The target is a bacterial protein with a cupin type-2 domain. The site is a patch of strands and loops, with a short helical stretch.

Target sequence: MSDPRVIRREEVDSVQRAPGVSVASSVTKEVGATEISSGITTFQAGTSNTTHYHNAEESVIVIEGEGILMINGEENHVRQYDAAFITPGTDHRLINTGEVPFKIAWSYATVDVTRTLVDE

Starting binder, a helical minibinder of 80 residues: MSYEEEVLESALELVREMAKNAGKKEYPSSFQEELLQDLKFFLKKAIKKGDKKKIAKILSAIKLLNPESYKEEVIKYLKQ

The predicted pose of the binder on its target:
């Protein structure tokens, strides 16, 4: 049985998952979560991740900067406090076309999220 | 180096870093699973291209990350 807690940002190691793209996973199976996971991804200026899809619903909220969210090949400009609902199996990609960091807060409806890369 | 190759090299470096930090840092299991799936994606592409050096490099990384997945991937590769 997991106890409620605050996970402090400084206690979460960031991992570079692509050039200029770092991920800090805060709410995880390891801290006791069973149904949701969440964290922050930071895209440095001019960087992006790779087109992919997940096995669960994803919620994304822009917390800093702005960028392009590609959904099934269509461009969607997103800016601070915009939210995106991404369904399982939906191809998506986030791109920072700007000159400042683009930060998102993400959540998945699973602690066992998968990521499947898609050829473009 | 192409962007795709940079992403692969970043994944390979992360696997090596995680192996070095085993017992010193804890990485979320979701990172490990996502990294494994990324490596499988690149392995499939390397096999299609017949790039034996890249295949060996990726399989070595999969072995470090998840030995059971390594065994499964080697069996698949040998059956082709």

All structures and binding effects described here are computed, not measured. Each mutant is made from and compared with the reference, the best design so far.

The binder's Glu4, in helix 1, sits near the like-charged target Asp119. What does glutamine in its place do? Predicted stability stays about the same. Gln4 touches target Thr50 and hydrogen-bonds to the backbone of target Val118, without evident benefit.

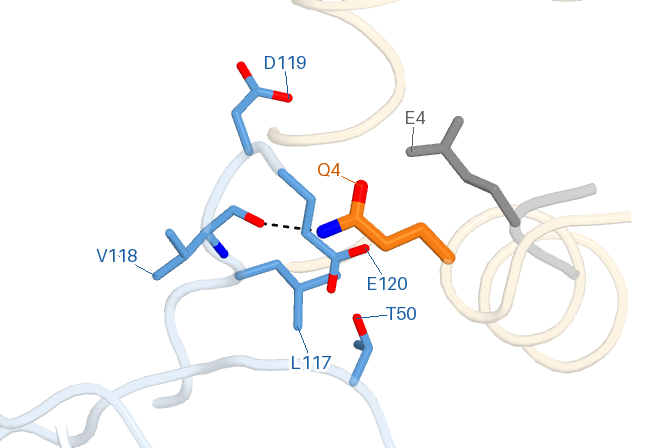
Glutamine (orange) in place of Glu4 (gray), with target Thr50, Val118 and Asp119 (blue). Only one of the repeated predictions is pictured each time, with dashes for its possible hydrogen bonds; a bond that most other predictions lack is treated as absent in the text.

Val7, in helix 1, only grazes target Ala18, Pro19 and Thr50. What about glutamate there? It is predicted to leave stability essentially unchanged. Glu7 hydrogen-bonds to target Thr50 and pairs with target Arg115, but binder Tyr3 loses a hydrogen bond to the backbone of target Ser48, perhaps offsetting the gain.

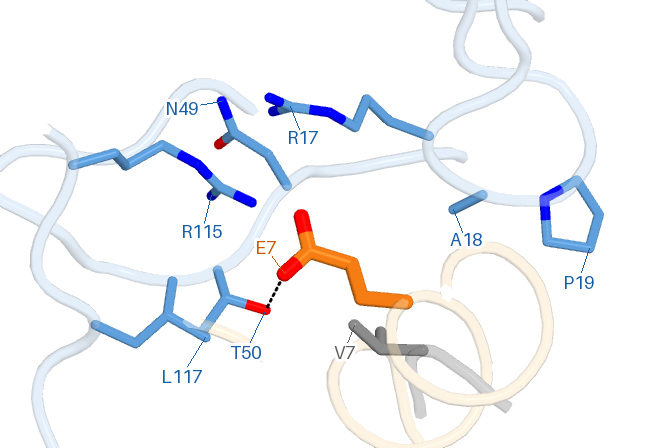
Glutamate in place of Val7, with target Thr50 and Arg115.

Ser10 brushes target Ala18 and Pro19, Leu14 rests on target Val15, and Glu33 has no steady target partner. How do lysine, valine and phenylalanine fare in their respective places? Together they are predicted to destabilize the complex. No reliable binding arrangement emerges, so contacts cannot explain why.

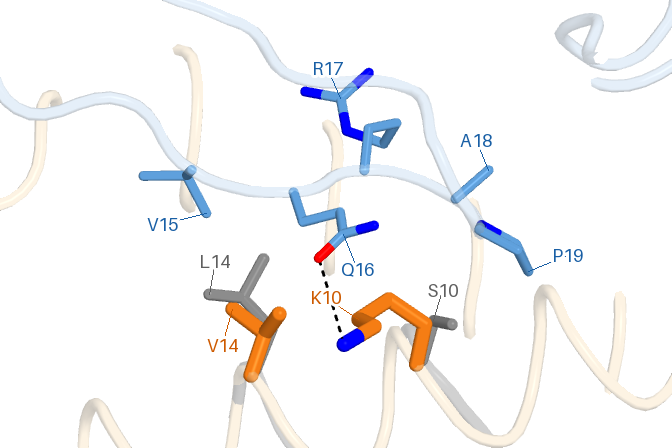
Lysine in place of Ser10 and valine in place of Leu14, with target Val15 through Pro19.

Does aspartate in place of Glu4, near target Asp119, matter? Hardly, by the prediction. The shorter acid makes no lasting target contact, suggesting that Glu4 contributes little.

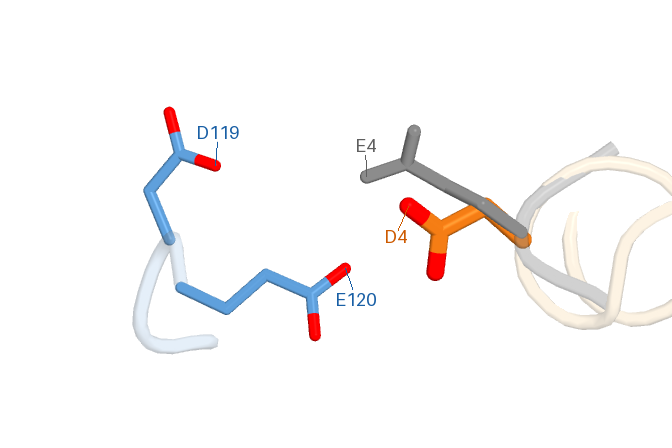
Aspartate in place of Glu4, with target Asp119 and Glu120.

The binder's loop residue Pro28 touches target Thr28. In helix 2, Asp38 forms salt bridges with target Arg17 and Arg115 and, like Phe42, lies against target Leu117. What follows from tyrosine in place of Pro28, glutamine in place of Asp38 and serine in place of Phe42? The mutant is predicted to destabilize the complex. Its placement is uncertain, and lost charge pairing or lost hydrophobic cover could be responsible.

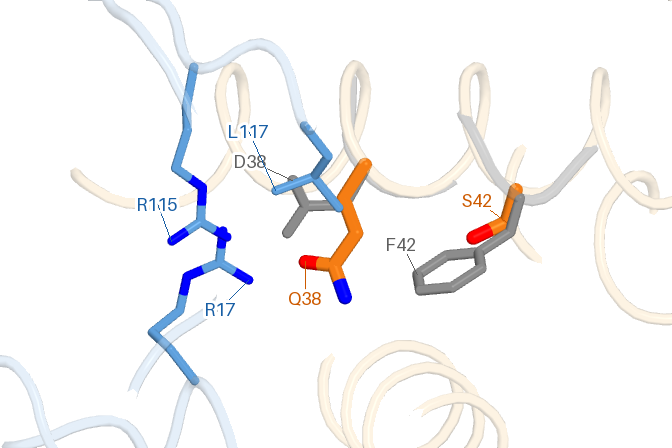
Glutamine in place of Asp38 and serine in place of Phe42, overlaid on the reference pose, with target Arg17, Arg115 and Leu117.

What if glutamate in place of the lightly engaged Val7 comes with leucine in place of Phe31 and glutamate in place of Lys57? Phe31, in helix 2, covers target Val15, Val23 and Ser25, while Lys57, in helix 3, has no steady target contact. This combination is predicted to stabilize the complex greatly and becomes the reference. Glu7 hydrogen-bonds to both backbone and side chain of target Thr50 and pairs with target Arg115. Leu31 keeps only target Val15, Glu57 stays unengaged, and binder Ser10 now meets target Arg17. Glu7 alone was neutral, so the gain appears to need at least one of its companions.

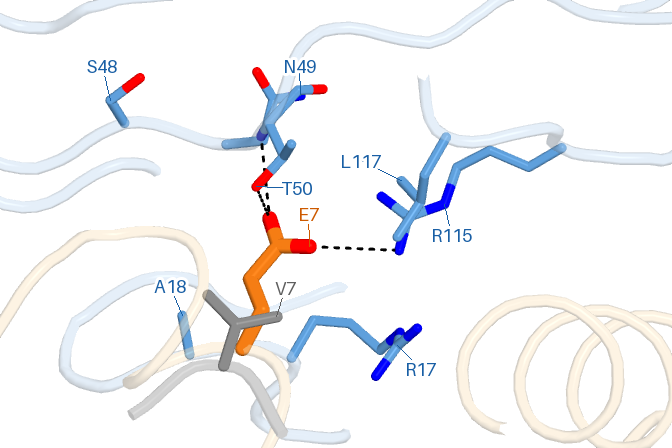
Glutamate in place of Val7, with target Asn49, Thr50 and Arg115.

Glu7, Glu34 and Asp38 now all pair with target Arg115, the latter two also with target Arg17. What do prolines in place of Glu7 and Asp38 do alongside arginine in place of Glu34? They are predicted to destabilize the complex severely. No dependable pose remains. Plausibly the prolines disturb both helices while the arginine repels the target's own.

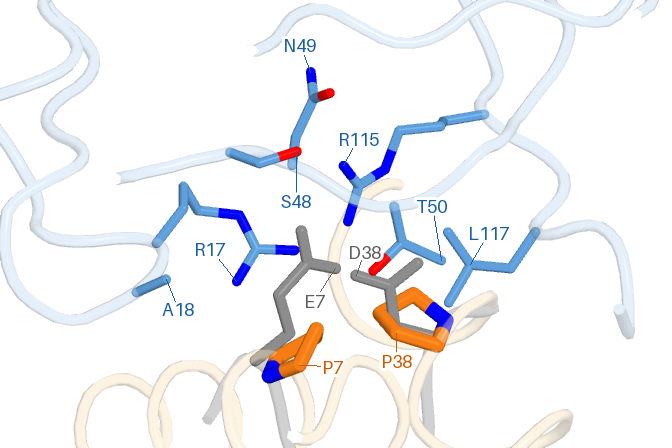
Prolines in place of Glu7 and Asp38, overlaid on the reference pose, with target Arg17, Thr50 and Arg115.

Ala11 and Leu35 just reach target Arg17, and Glu34 bridges target Arg17 and Arg115. What about tyrosines in place of the first two and glutamine in place of Glu34? Strong destabilization is predicted. The binder cannot be placed with confidence, and crowding, the missing charge or both may be at fault.

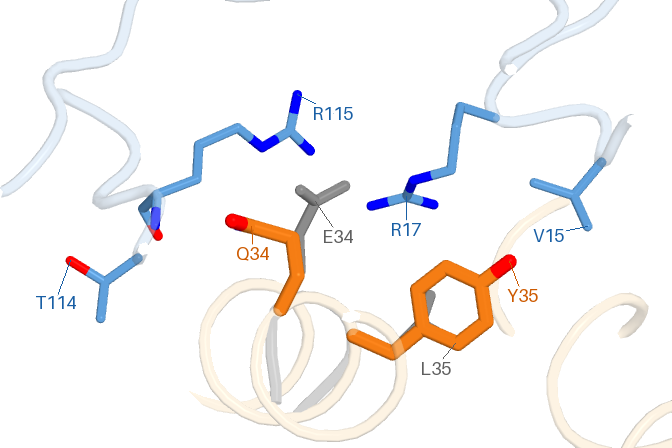
Glutamine in place of Glu34 and tyrosine in place of Leu35, overlaid on the reference pose, with target Arg17 and Arg115.

Tyr3, early in helix 1, hydrogen-bonds to the backbone of target Gly46 and touches target Thr47 and Ser48. How does phenylalanine compare? The complex is predicted to be about as stable. Phe3 lies against all three residues, so the hydroxyl seems dispensable.

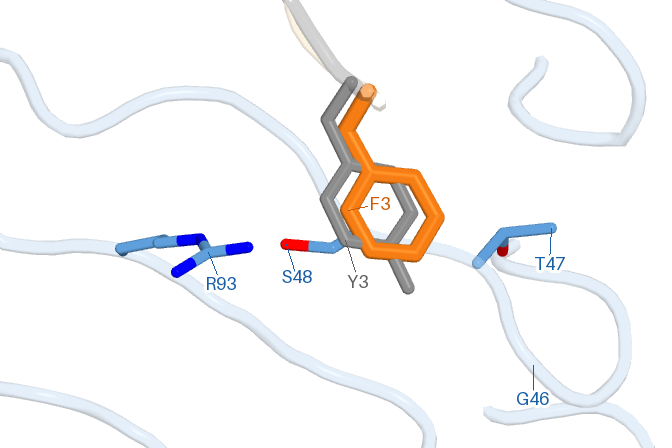
Phenylalanine in place of Tyr3, with target Gly46, Thr47 and Ser48.

In this reference Glu4 touches target Thr50. What does glutamine in its place do now? It is predicted to stabilize the complex and is carried forward. Gln4 keeps that contact and adds a hydrogen bond to the backbone of target Val118. The same contacts brought no benefit in the starting binder, so their value seems to depend on context, perhaps on Glu7 holding the same threonine.

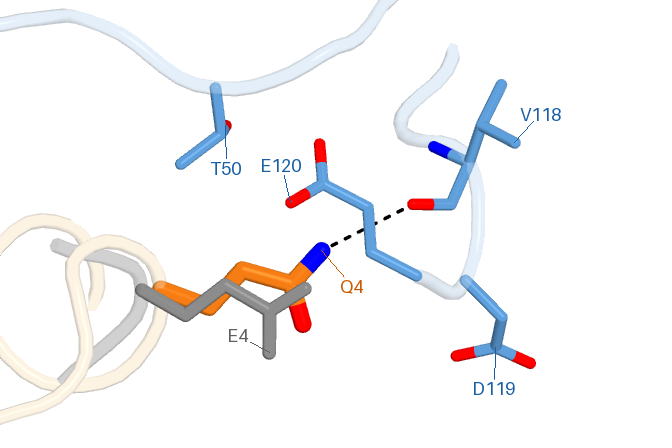
Glutamine in place of Glu4, with target Thr50 and Val118.

Gln4 and Glu7 share target Thr50, and Lys45, in helix 2, pairs with target Asp119. What happens with phenylalanine, serine and asparagine in their respective places? The prediction is a large destabilization. Phe4 touches target Thr50 and Glu120, but the hydrogen bonds and salt bridges of all three positions vanish. That probably explains the loss, though no single substitution can be blamed.

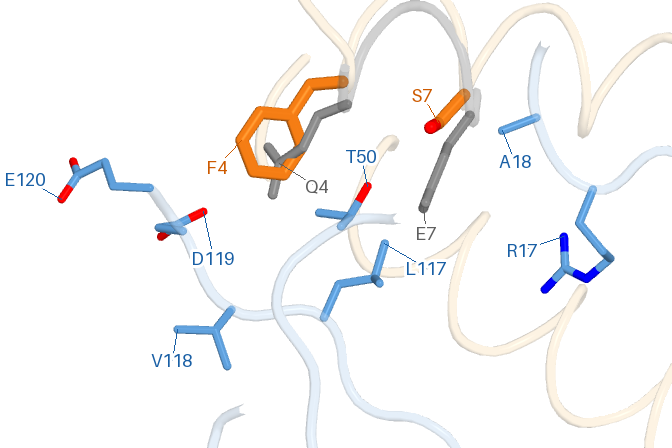
Serine in place of Glu7 and phenylalanine in place of Gln4, with target Thr50, Val118 and Glu120.

Glu6, in helix 1, leans on target Pro19. How does isoleucine do there? It is predicted to destabilize the complex greatly. Ile6 still touches the proline, but binder Glu7 loses its bond to the backbone of target Thr50, and binder Ser10 leaves target Arg17. The branched side chain may shift how the helix sits.

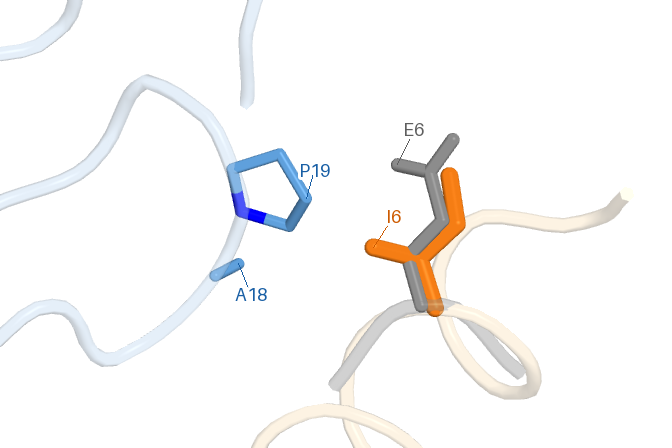
Isoleucine in place of Glu6, with target Ala18 and Pro19.

What does proline alone do in place of Asp38, partner of target Arg17, Arg115 and Leu117? It is predicted to destabilize the complex sharply. Pro38 keeps the leucine contact but neither salt bridge, and binder Gln4 loses its hydrogen bond. Lost charge and a strained helix probably both contribute.

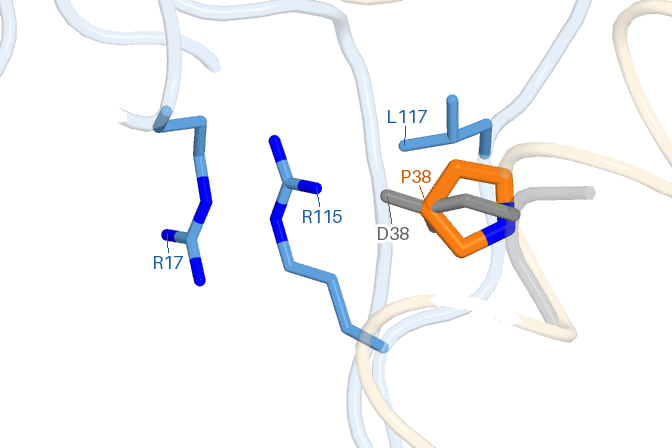
Proline in place of Asp38, with target Arg17, Arg115 and Leu117.

Tyr3 now rests on target Ser48 and Arg93. What about the smaller asparagine? Little changes in predicted stability. Asn3 hydrogen-bonds to target Ser48, which may make up for the ring.

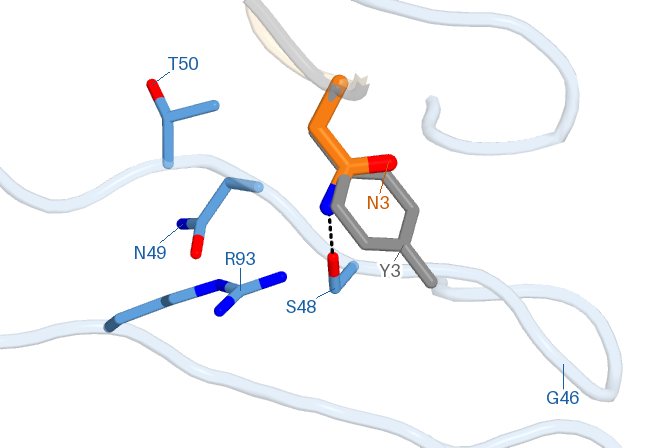
Asparagine in place of Tyr3, with target Ser48 and Arg93.

How does tyrosine fare in place of Asp38, facing target Arg17, Arg115 and Leu117? The complex is predicted to be heavily destabilized. No trustworthy pose is found. Tyrosine lacks proline's backbone constraint, so the missing charge is the likely common cause, though bulk may add to it.

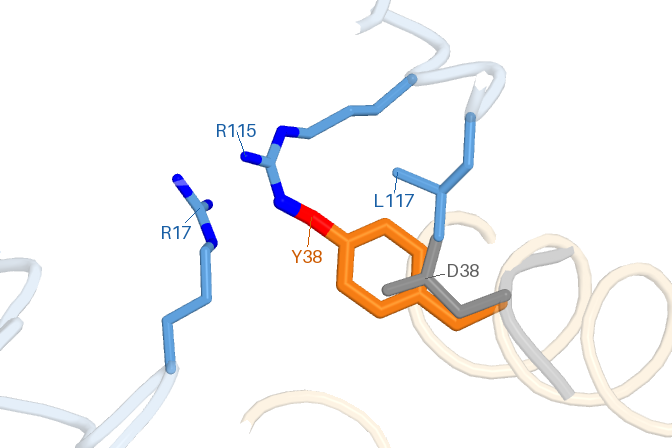
Tyrosine in place of Asp38, overlaid on the reference pose, with target Arg17, Arg115 and Leu117.

Glu7 links target Thr50 and Arg115. What does aspartate do in its place? Despite the conserved charge, it is predicted to destabilize the complex greatly. Asp7 retains only the hydrogen bond to the threonine's side chain, and is apparently too short for the backbone bond and the salt bridge.

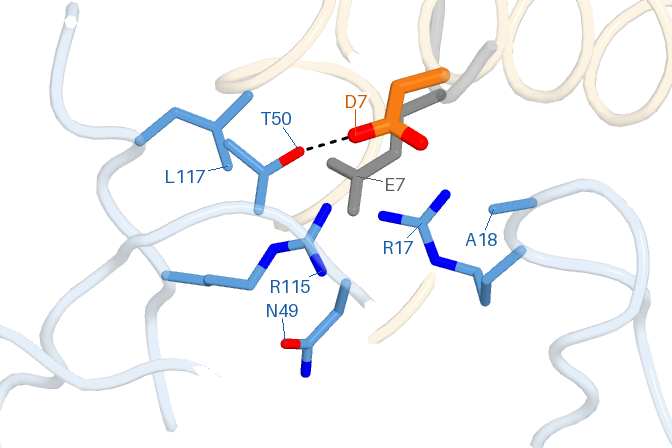
Aspartate in place of Glu7, with target Thr50 and Arg115.

Gln4 touches target Thr50 and bonds to the backbone of target Val118. What about histidine there? A large destabilization is predicted. His4 only skims both, and binder Tyr3 trades its target partners for Thr50. The rigid ring probably cannot position a hydrogen-bond donor as glutamine does.

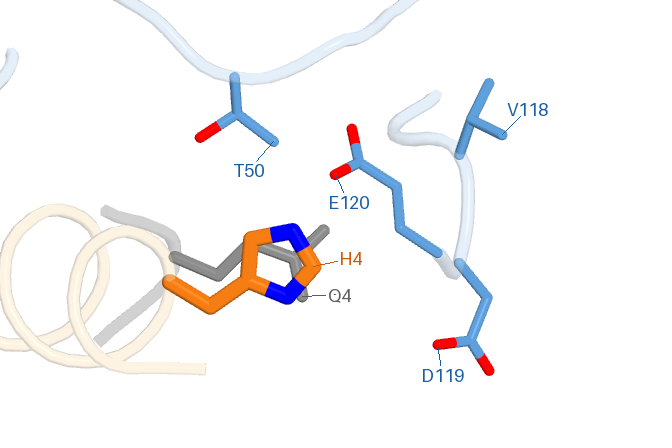
Histidine in place of Gln4, with target Thr50 and Val118.

What comes of tyrosine in place of Glu7, between target Thr50 and Arg115? It is predicted to destabilize the complex strongly. Tyr7 hydrogen-bonds to target Arg17 and Arg115 and touches target Thr50 and Leu117, yet this seemingly cannot replace the salt bridge and the bonds to the threonine.

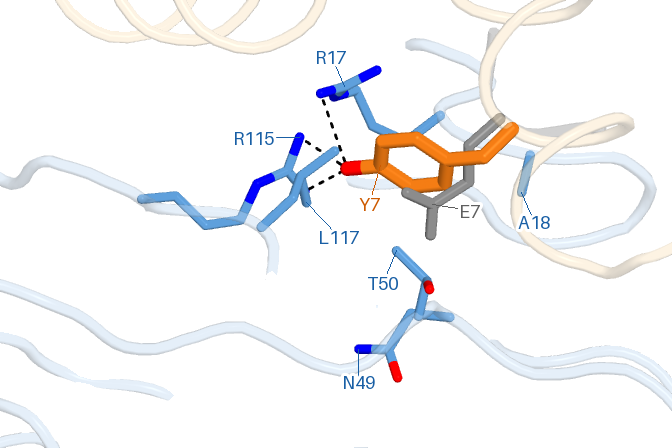
Tyrosine in place of Glu7, with target Arg17, Thr50, Arg115 and Leu117.

The best design has glutamine in place of Glu4, glutamate in place of Val7, leucine in place of Phe31 and glutamate in place of Lys57. Its complex is confidently modelled and predicted to be far more stable than the starting one.

Final sequence: MSYQEEELESALELVREMAKNAGKKEYPSSLQEELLQDLKFFLKKAIKKGDKKKIAEILSAIKLLNPESYKEEVIKYLKQ

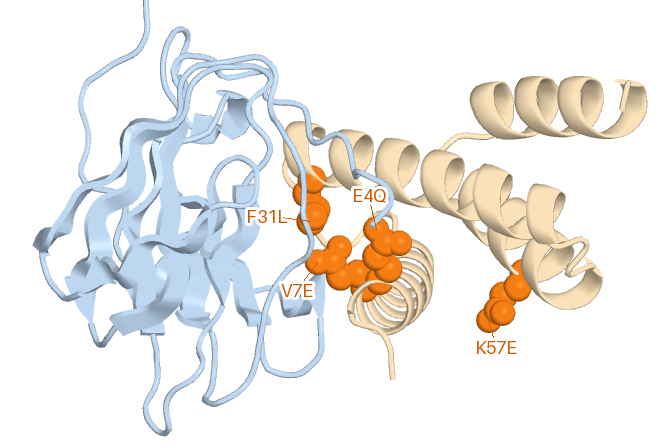
The final complex, with the target pale blue, the binder pale orange and the substituted side chains as orange spheres.

The predictions favor a binder that presents acids to target Arg17 and Arg115: Asp38, Glu34 (changed only in combination) and Glu7, whose length lets it also hold target Thr50. With Glu7, Leu31 and Glu57 present, they favor glutamine at binder position 4, reaching the backbone of target Val118. Around these, the modelled binder sets Leu14 and Leu31 on target Val15, Phe41 and Phe42 on target Leu117, and Lys45 against target Asp119, though none is tested alone. Binder position 3 tolerates phenylalanine or asparagine. The predictions argue against shortening Glu7 or making it aromatic, proline or tyrosine in place of Asp38, histidine in place of Gln4, and isoleucine in place of Glu6.